The target is Methyltransferase type 12 from Methylobacterium, possibly one domain of the full protein, and the binder is a 66-residue minibinder.

Target sequence: MDSRDVAREPRIETPDDAPFDRVAAIEAKLDALVERISALQTHFYYDALNWNDFRSRFDRFVLECEDRQRDILEAVIRRSEVKPVNVRVVTAKALADDTPDHLFPRGTAVDNTRSPRFVAACETHFGSRLRHLDIGSAGGGLVWDFTQRGHFSIGIEGSDWSRKEQRAEWRTIPDRLFTADVRFPFRVEDEAGEGQKFDLVTAWELFEHIPEADLPTLLHSICRHLRPGGVVVASIATFADRDEAGHDFHATIRDRAWWEDVFMASGLIPIESPFQLRDYPRGSGNPRAHDWDARANPELGFHLVARHRPEQTQEISE

Starting binder sequence, the first template: MPDYDALERQLDELEEDLEEVEDAREKAKESGDDDEELQRYYGERMFDLMESMKDVLARMERAARA

Here is the predicted structure of the unmutated complex.
Amino acid sequence: MDSRDVAREPRIETPDDAPFDRVAAIEAKLDALVERISALQTHFYYDALNWNDFRSRFDRFVLECEDRQRDILEAVIRRSEVKPVNVRVVTAKALADDTPDHLFPRGTAVDNTRSPRFVAACETHFGSRLRHLDIGSAGGGLVWDFTQRGHFSIGIEGSDWSRKEQRAEWRTIPDRLFTADVRFPFRVEDEAGEGQKFDLVTAWELFEHIPEADLPTLLHSICRHLRPGGVVVASIATFADRDEAGHDFHATIRDRAWWEDVFMASGLIPIESPFQLRDYPRGSGNPRAHDWDARANPELGFHLVARHRPEQTQEISE
Amino acid sequence: MPDYDALERQLDELEEDLEEVEDAREKAKESGDDDEELQRYYGERMFDLMESMKDVLARMERAARA
């Protein structure tokens, strides 16, 4: 190609001029505003003020800010810079269509966990060009955040609610988001059929939605997708979640010690977290997640970081 | 429609107003004048200012993309 021809045409797919700098500044100010409104909501919550008039207004305000940030990213820069991936998820059951989460959609239909801060913390602790798998990905926001920083990232969600509606990142990066019932074995394969391995697997308030009897299957699938020394990073709720009709959304309500034993039995060794509480996308008082704060409400949940055990157990007969 | 720089100045003024309300709220708490009605009043003021800031940011976004 003649370089003179390239120099005369604008580069639509590479936004690197003053309008992009201004849009990035606006995105940062929206982030700051969301943090500030969430601090106000927290003050009202702990000061025992009348929540009824403020709670829905705060939640709507945060969601509107998040939607605007997504619109900015879609309209300006990220789709043209994101390379497609050619992977698939092989599973016996493509939808968790008999679960409360699918039948009475809540988080699967509204959550879009965005956390550039968590991605940056992962880069600090684990390096660049990470391979990431998000289980229970909902709208795919965390997959998007990893992707836009050049990481390989995919998400698996049990319900097809967001896929059908092209909600959130199902519209922008559909080649990185999949449905599967993770209570059954699954395998992420490239186009040649080679099973994919990851540096980290994330799950945000997912495990408590899985019946106890199915946890070994899920944890085995996770281990098979982790590189040696790879990690699982999760938030786990420890409270019951029942709607007015009596549907239980949390199938497994157990304390930290029980969960650590279950992880260890599957070859995932709990370690001291390298993260600060504020680095987590859920359970950290993160205004974008509308969840519990592990410092303020330690009875509602906890974070768990577990390392995949080296393959020494292969040399020992079961 | 104001240009981007005018909107940015407007945003700065709203941020200053918000800080003044936050300071007044904290002073009321320190002096023991933190009854439920006063805290609601400050909360509404702060929330209304943040809504205004959100609207200005939306206008700034459109101005930046034009």
């Amino acid at each position: 190609m003649d370089s003179r021809d390239v120099a005369r045409e604008p580069r639509i797919e590479t936004p690197d001029d003053a309008p992009f700098d201004r849009v990035a500044a606006i995105e940062a100010k929206l982030d700051a505003l969301v943090e500030r409104i969430s601090a106000l909501q927290t003050h009202f919550y702990y000061d025992a003020l009348n929540w009824n008039d403020f709670r829905s207004r705060f939640d709507r305000f945060v969601l509107e800010c998040e939607d605007r940030q997504r619109d900015i990213l879609e309209a300006v820069i990220r789709r043209s810079e994101v390379k497609p991936v050619n992977v698939r998820v092989v599973t016996a059951k493509a939808l968790a269509d008999d679960t409360p989460d699918h039948l009475f959609p809540r988080g699967t239909a509204v959550d879009n966990t965005r956390s550039p801060r968590f991605v940056a913390a992962c880069e600090t602790h684990f390096g660049s060009r990470l391979r990431h798998l998000d289980i229970g990905s909902a709208g795919g926001g965390l997959v998007w955040d990893f992707t836009q920083r050049g990481h390989f990232s995919i998400g698996i969600e049990g319900s097809d609610w967001s896929r059908k509606e092209q909600r959130a990142e199902w519209r922008t990066i559909p080649d990185r988001l999949f449905t599967a019932d993770v209570r059954f074995p699954f395998r992420v394969e490239d186009e040649a059929g080679e099973g994919q391995k990851f540096d980290l697997v994330t799950a945000w308030e997912l495990f408590e939605h899985i019946p106890e009897a199915d946890l070994p299957t899920l944890l085995h699938s996770i281990c098979r997708h982790l590189r040696p020394g790879g990690v699982v990073v999760a938030s786990i709720a420890t409270f019951a979640d029942r709607d007015e009709a009596g549907h239980d959304f949390h199938a497994t309500i157990r304390d930290r010690a029980w969960w650590e034993d279950v992880f260890m039995a599957s070859g995932l060794i709990p370690i001291e977290s390298p993260f600060q509480l504020r680095d987590y996308p859920r359970g950290s008082g993160n205004p974008r997640a509308h969840d519990w704060d592990a410092r303020a409400n330690p009875e509602l949940g906890f974070h768990l970081v577990a390392r995949h055990r080296p393959e020494q157990t292969q040399e020992i007969s079961e | 429609m104001p240009d981007y720089d005018a909107l940015e100045r407007q945003l700065d003024e709203l941020e200053e107003d918000l800080e003044e309300v936050e300071d007044a709220r904290e002073k009321a708490k320190e002096s023991g004048d933190d009854d439920e009605e006063l805290q609601r009043y400050y909360g509404e003021r702060m929330f209304d200012l943040m809504e205004s800031m959100k609207d200005v940011l939306a206008r700034m976004e459109r101005a930046a993309r034009a």

The structures and binding effects described here are plausible, but all are computed predictions and none has been measured.

## L57I

The first variant carries L57I, in the second helix of the binder. The template has no reliable modelled pose on the target, so what Leu57 touches cannot be said.

L57I is likely, relative to the template, neutral for binding the target. Ile57 has no dependable pose either, so the contacts offer no explanation. The swap is a mild one, between two apolar side chains of the same size. The template keeps Leu57.

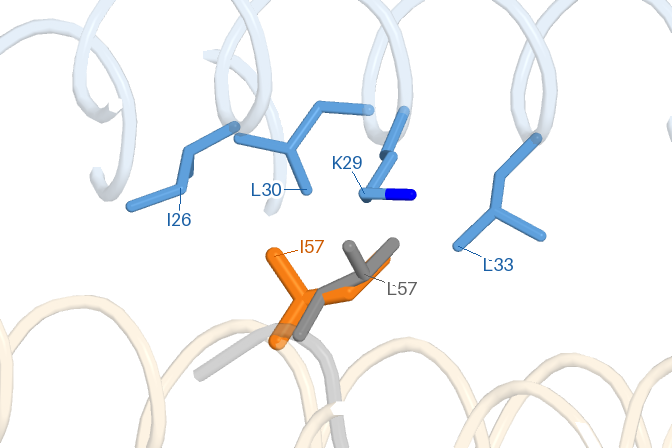
Close-up of L57I, with the old side chain gray, the new one orange and target residues Ile26, Lys29, Leu30 and Leu33 blue. The close-ups each come from a single predicted structure, whose polar contacts are dashed; some don't hold up in repeat predictions, and the text doesn't count them.

## Y4K

This variant carries Y4K, near the start of the binder's first helix. An aromatic side chain gives way to a flexible, positively charged one. As before, the template's pose is too uncertain to assign contacts to Tyr4.

Once Y4K is in the sequence, affinity is predicted to be lower. The model of the variant is no clearer, so the structure does not say why. Tyr4 stays.

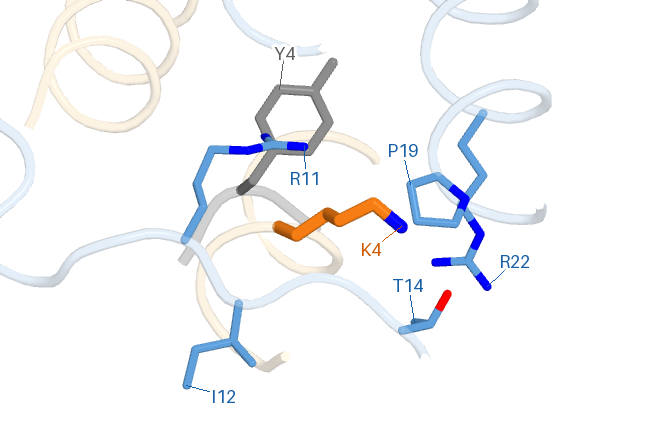
Close-up of Y4K, with the old binder laid onto the new pose and target residues Arg11, Ile12, Thr14, Pro19 and Arg22 drawn.

## E22W/E44S

Two mutations arrive together: E22W in the first helix and E44S in the second. Both remove a negative charge, one for a large aromatic ring and the other for a small polar group. Neither glutamate has contacts that can be read with confidence in the template.

Here E22W/E44S is predicted to lower binding. No trustworthy pose emerges, and because the mutations are made together, the loss cannot be assigned to either. Both glutamates remain in the template.

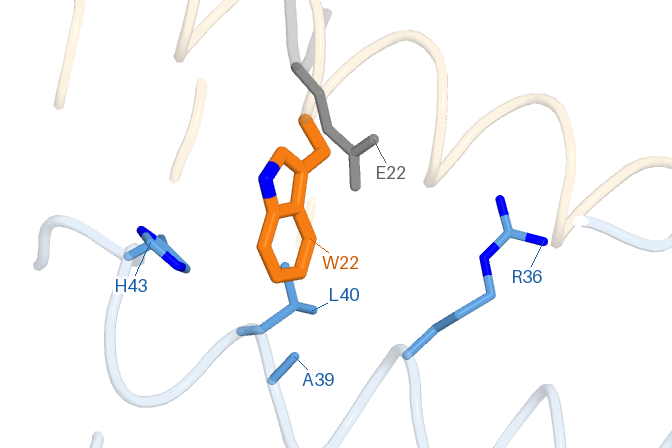
Close-up of E22W, with target residues Arg36, Ala39, Leu40 and His43 drawn.

## L11Y

L11Y replaces an aliphatic side chain in the first helix with an aromatic one that also has a hydroxyl. The contacts of Leu11 are unknown, since the template still lacks a reliable pose.

The L11Y variant of this binder is predicted to be a stronger binder than the template. The model can now be read at this position, and it places Tyr11 against the target's Lys29. A likely reason is that an aromatic ring packs well against the long side chain of a lysine and tolerates its charge. L11Y is carried forward.

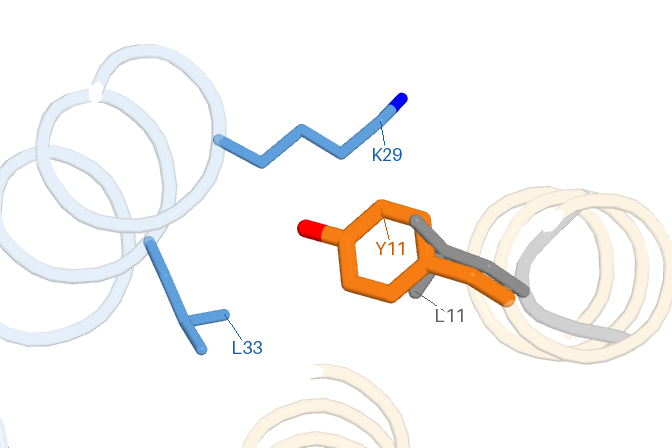
Close-up of L11Y, with target residues Lys29 and Leu33 drawn.

## R40Q

R40Q lies in the second helix and swaps a positive charge for a neutral polar group. In the template, Arg40 forms a salt bridge with the target's Asp53.

R40Q is likely an improvement, by prediction. This is surprising at first sight, because the salt bridge disappears and Gln40 makes only slight contact with the target's Phe44, Asn50 and Phe54. The binder's Glu44 also loses a salt bridge with the target's Arg57. Elsewhere, however, the binder's Phe47 now packs against the target's Leu40 and Phe54. That added apolar contact may outweigh the lost charge pairs, though the model does not prove it. R40Q joins the template.

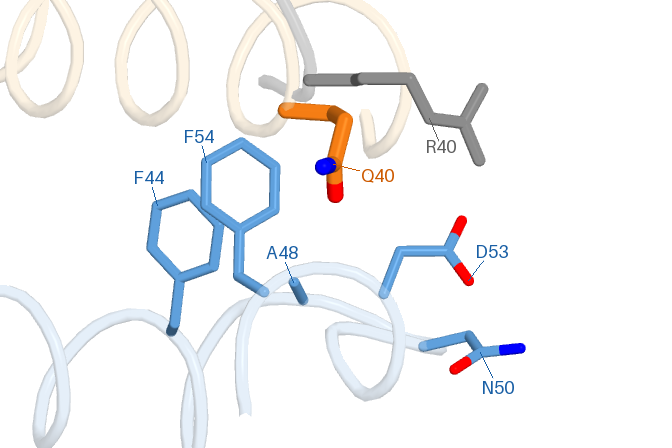
Close-up of R40Q, with target residues Phe44, Ala48, Asn50, Asp53 and Phe54 drawn.

## Y4F

Y4F returns to position 4, this time removing only the hydroxyl and keeping the ring. Tyr4 in the current template packs against the target's Arg22 and Ile26.

Y4F is likely, relative to the template, beneficial for binding the target. Phe4 keeps the same two neighbors, and the binder's Glu8 gains a salt bridge with the target's Lys29. With its own contacts unchanged, the benefit may come from a more apolar ring beside Ile26, or from the new charge pair nearby. The earlier lysine at this position would have brought a positive charge close to Arg22, if it sat in a similar place. Y4F is carried forward.

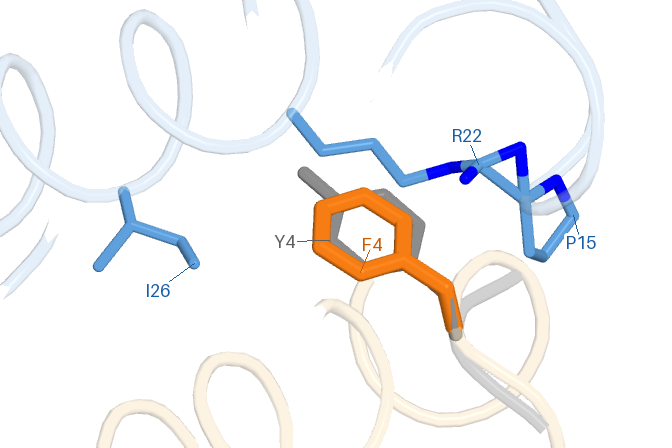
Close-up of Y4F, with the old binder laid onto the new pose and target residues Pro15, Arg22 and Ile26 drawn.

## F47L

F47L trims an aromatic side chain in the second helix to a smaller aliphatic one. Phe47 sits among several target residues, packing against Ile37, Leu40, Phe54, Arg57 and Phe58.

Once F47L is in the sequence, affinity is predicted to be far lower. Leu47 still reaches Leu40, Phe54, Arg57 and Phe58 but no longer packs against Ile37. The binder's Gln40 and Ala64 also lose their packing on the target's Leu49 and Arg22, while its Glu51 gains a salt bridge with Arg57. The likely reason is size: leucine fills less of this apolar pocket than phenylalanine. Phe47 stays.

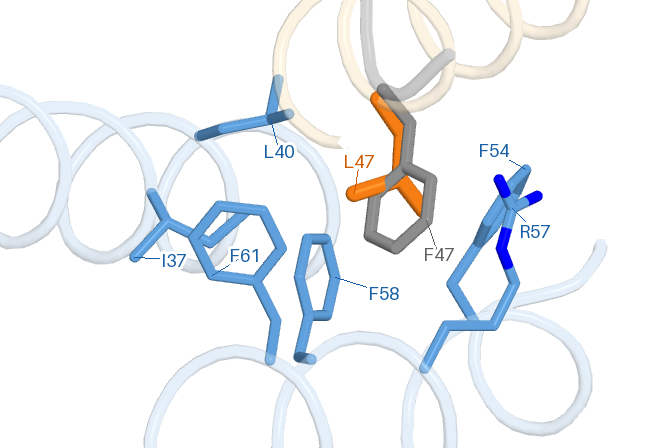
Close-up of F47L, with target residues Ile37, Leu40, Phe54, Arg57, Phe58 and Phe61 drawn.

## M50V

M50V shortens another apolar side chain of the second helix. Met50 packs against the target's Leu33, Arg36, Ile37, Leu40 and Phe61.

Here M50V is predicted to lower binding. Val50 keeps Ile37 and Phe61 and picks up Phe58, but loses Leu33, Arg36 and Leu40. Around it, Gln40 of the binder gives up a hydrogen bond to the target's backbone at Asn50, while Glu44 regains its salt bridge with Arg57. The short valine side chain probably cannot span the surface that methionine covers. Met50 remains.

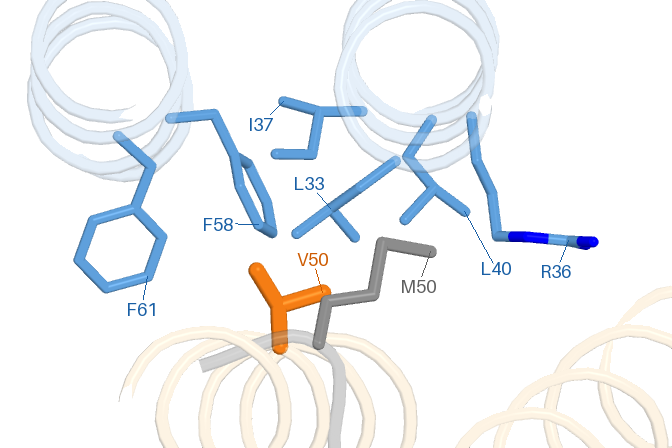
Close-up of M50V, with target residues Leu33, Arg36, Ile37, Leu40, Phe58 and Phe61 drawn.

## E22M

E22M comes back to position 22 on its own and exchanges the negative charge for an apolar side chain. Glu22 in the template forms a salt bridge with the target's Arg36.

The E22M variant of this binder is predicted to be a far weaker binder than the template. Met22 packs against the target's Leu40 instead, and the whole pose shifts. Phe47 of the binder loses its packing on Ile37 and Leu40, and Gln40 loses its hydrogen bond to the backbone of Asn50. Giving up a charge that pairs with Arg36 is a plausible cause, although the shift makes it hard to separate from the wider losses. Glu22 stays.

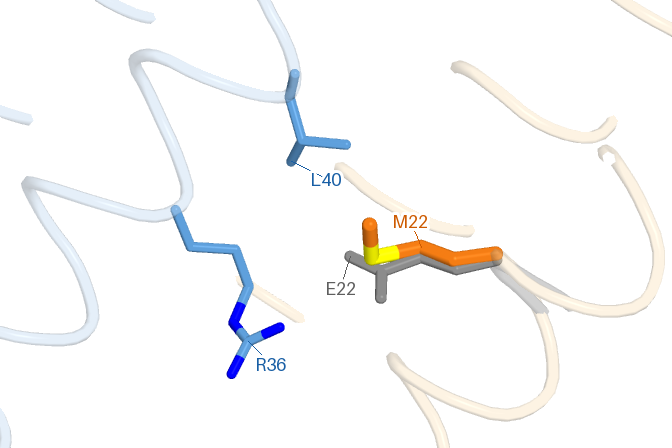
Close-up of E22M, with the old binder laid onto the new pose and target residues Arg36 and Leu40 drawn.

## Q39G

Q39G removes an entire side chain from the early part of the second helix. Gln39 packs against the target's His43.

Q39G is likely a setback, by prediction. Gly39 only grazes His43 and Leu49, and the binder's Lys29 loses its salt bridge with the target's Asp47. Glycine has no side chain to pack with, and it also tends to loosen helices, so either effect could contribute. Gln39 is retained.

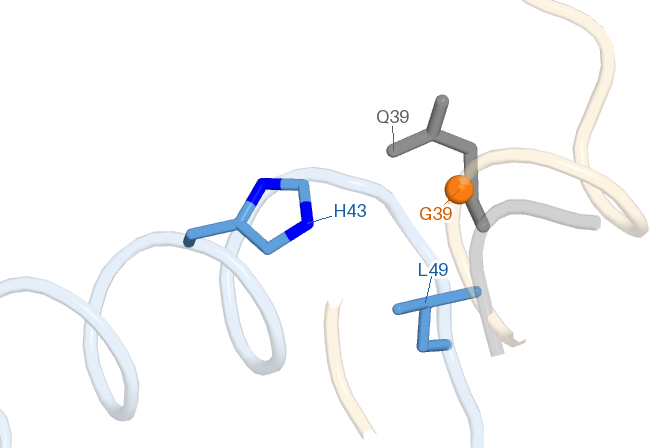
Close-up of Q39G, with target residues His43 and Leu49 drawn.

## M60E/R65W

M60E and R65W are made together near the end of the second helix. Met60 packs against the target's Ile26 and Lys29. Arg65 packs against Val76, Arg79 and Trp144 and forms a salt bridge with Glu169, but also lies near the like-charged Arg114.

M60E/R65W is likely, relative to the template, beneficial for binding the target. Glu60 keeps its contact with Ile26 alone. Trp65 settles against the target's Pro19, Phe20, Val23, Ala75, Val76 and Arg79. Some contacts to the target's Lys29 are lost, including a salt bridge from the binder's Asp12. The broad, mostly apolar packing of Trp65 is the most visible gain, but no variant tests the two mutations apart. Both are carried forward.

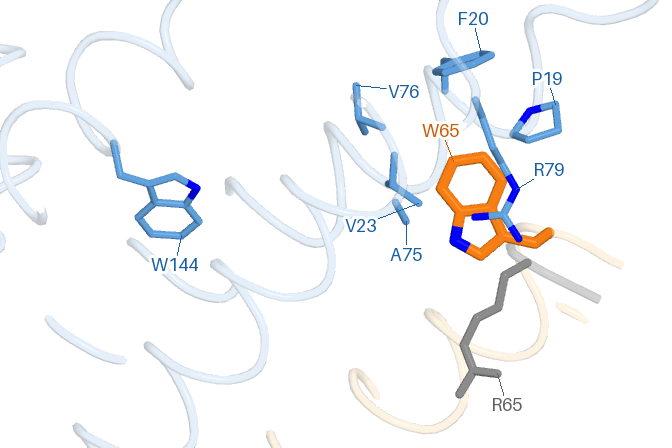
Close-up of R65W, with target residues Pro19, Phe20, Val23, Ala75, Val76, Arg79 and Trp144 drawn.

## Y11R

Y11R puts a positive charge where the template has Tyr11, which packs against the target's Lys29.

Once Y11R is in the sequence, affinity is predicted to be far lower. The modelled complex loses its reliable pose, so no new contacts can be named. Arginine would bring like charge towards Lys29 and lacks the aromatic ring, which is a reasonable explanation. Tyr11 stays.

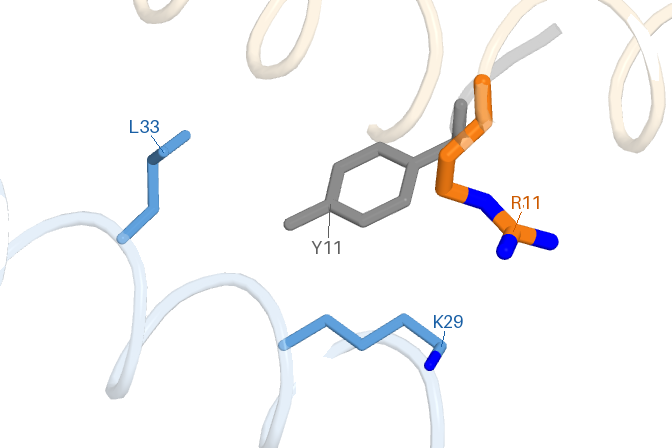
Close-up of Y11R, with target residues Lys29 and Leu33 drawn.

## D5E/M50L

This variant pairs D5E, in the first helix, with M50L, in the second. Asp5 has no lasting contact with the target, while Met50 packs against Leu33, Arg36, Ile37, Leu40 and Phe61.

Here D5E/M50L is predicted to keep binding steady. Glu5 makes only faint contact with the target's Arg22. Leu50 holds Arg36, Ile37 and Phe61 but drops Leu33 and Leu40, while the binder's Leu57 now packs against Leu33. Leucine is apolar and reaches further than valine, which may be why this variant avoids the loss predicted for M50V. The template keeps Asp5 and Met50.

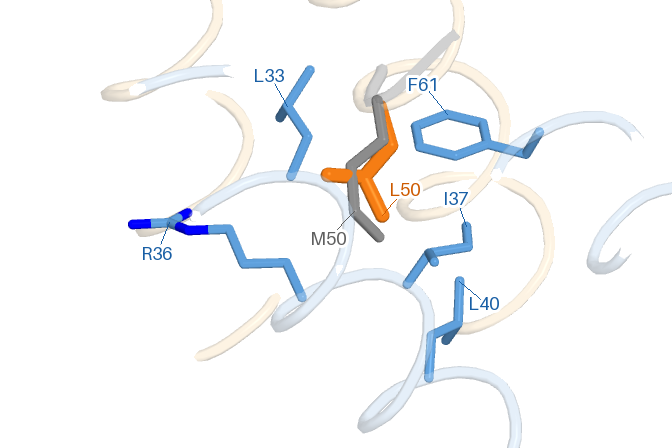
Close-up of M50L, with target residues Leu33, Arg36, Ile37, Leu40 and Phe61 drawn.

## E61Q

E61Q neutralizes a charge late in the second helix while barely changing the side chain's size. Glu61 forms a salt bridge with the target's Arg68 and packs against Ile72, with the like-charged Asp71 close by.

The E61Q variant of this binder is predicted to be a far weaker binder than the template. Gln61 still packs against Ile72, but the salt bridge is gone. Losing the charge that pairs with Arg68 probably costs more than easing the repulsion from Asp71 returns. Glu61 stays.

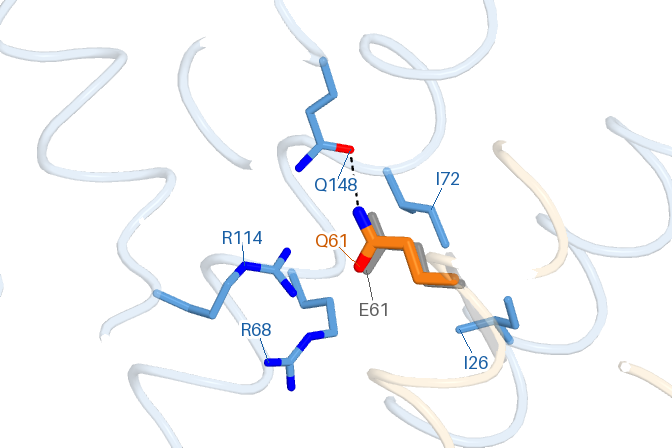
Close-up of E61Q, with the old binder laid onto the new pose and target residues Ile26, Arg68, Ile72, Arg114 and Gln148 drawn.

## K54I

K54I replaces a charged side chain in the second helix with an apolar one. Lys54 forms a salt bridge with the target's Glu64 and packs against Phe61, Glu64 and Cys65.

K54I is likely a setback, by prediction. Ile54 touches more residues, adding Leu30 and Arg68, yet it cannot pair with Glu64. Met50 of the binder also loses its packing on Arg36 and Leu40, and Arg25 its hydrogen bond to His43. The lost charge pair is the simplest explanation. Lys54 remains.

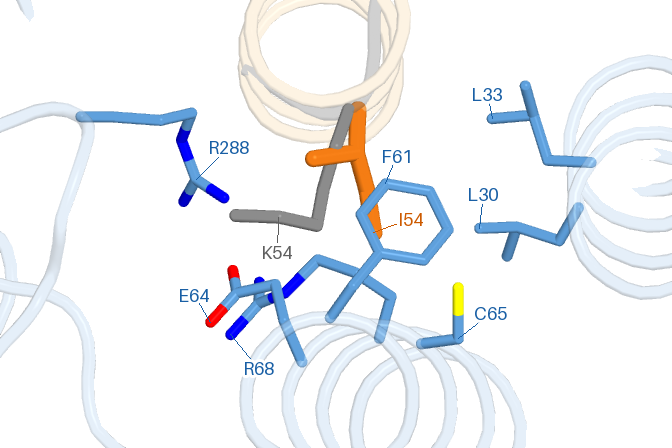
Close-up of K54I, with the old binder laid onto the new pose and target residues Leu30, Leu33, Phe61, Glu64, Cys65, Arg68 and Arg288 drawn.

## The final design

The best design is the template after M60E/R65W. It carries Y4F, L11Y, R40Q, M60E and R65W, and is predicted to bind far better than the starting binder, with a confident modelled interface.

Final binder sequence: MPDFDALERQYDELEEDLEEVEDAREKAKESGDDDEELQQYYGERMFDLMESMKDVLAREERAAWA

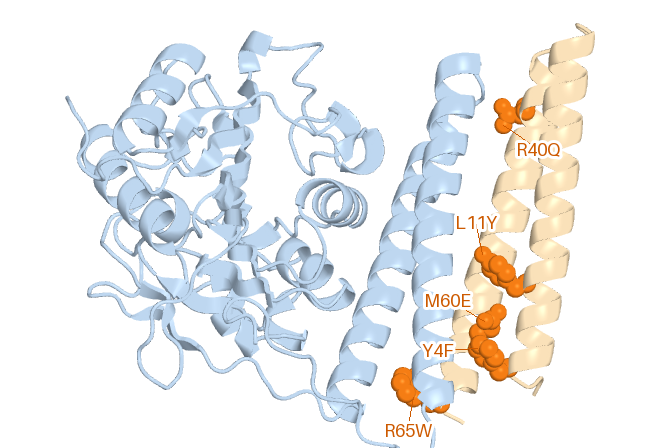
The whole final complex, with the target pale blue, the binder pale orange and the side chains that differ from the start shown as orange spheres.

## What this target wants from a binder

The predictions favor an apolar core on the second helix, flanked by charges that match the target's. Position 47 wants phenylalanine, packed among Ile37, Leu40, Phe54, Arg57 and Phe58; leucine is predicted to be much worse. Position 50 wants a longer apolar side chain: methionine serves, leucine seems to do as well, though it was tried only alongside D5E, and valine falls short. Position 57 accepts leucine or isoleucine, judged only in the starting binder.

On the first helix, position 4 favors an aromatic ring beside Arg22 and Ile26, with phenylalanine ahead of tyrosine and lysine disfavored. Position 11 favors tyrosine against Lys29, over both leucine and arginine.

Charge matters around this core. Glu61 opposite Arg68 and Lys54 opposite Glu64 are worth keeping, since neutral replacements are predicted to weaken binding. Glu22 is also best left alone, although in the final model it is Glu15 and Glu19 that pair with Arg36. Near the target's Leu49 and Asn50, glutamine suits position 40 better than arginine, and position 39 needs a side chain rather than glycine. Tryptophan at position 65 looks attractive for its broad packing, but its value remains tied to M60E.

What to avoid, then, is trimming the apolar core, removing paired charges for the sake of extra apolar contact, and placing positive charge against Lys29.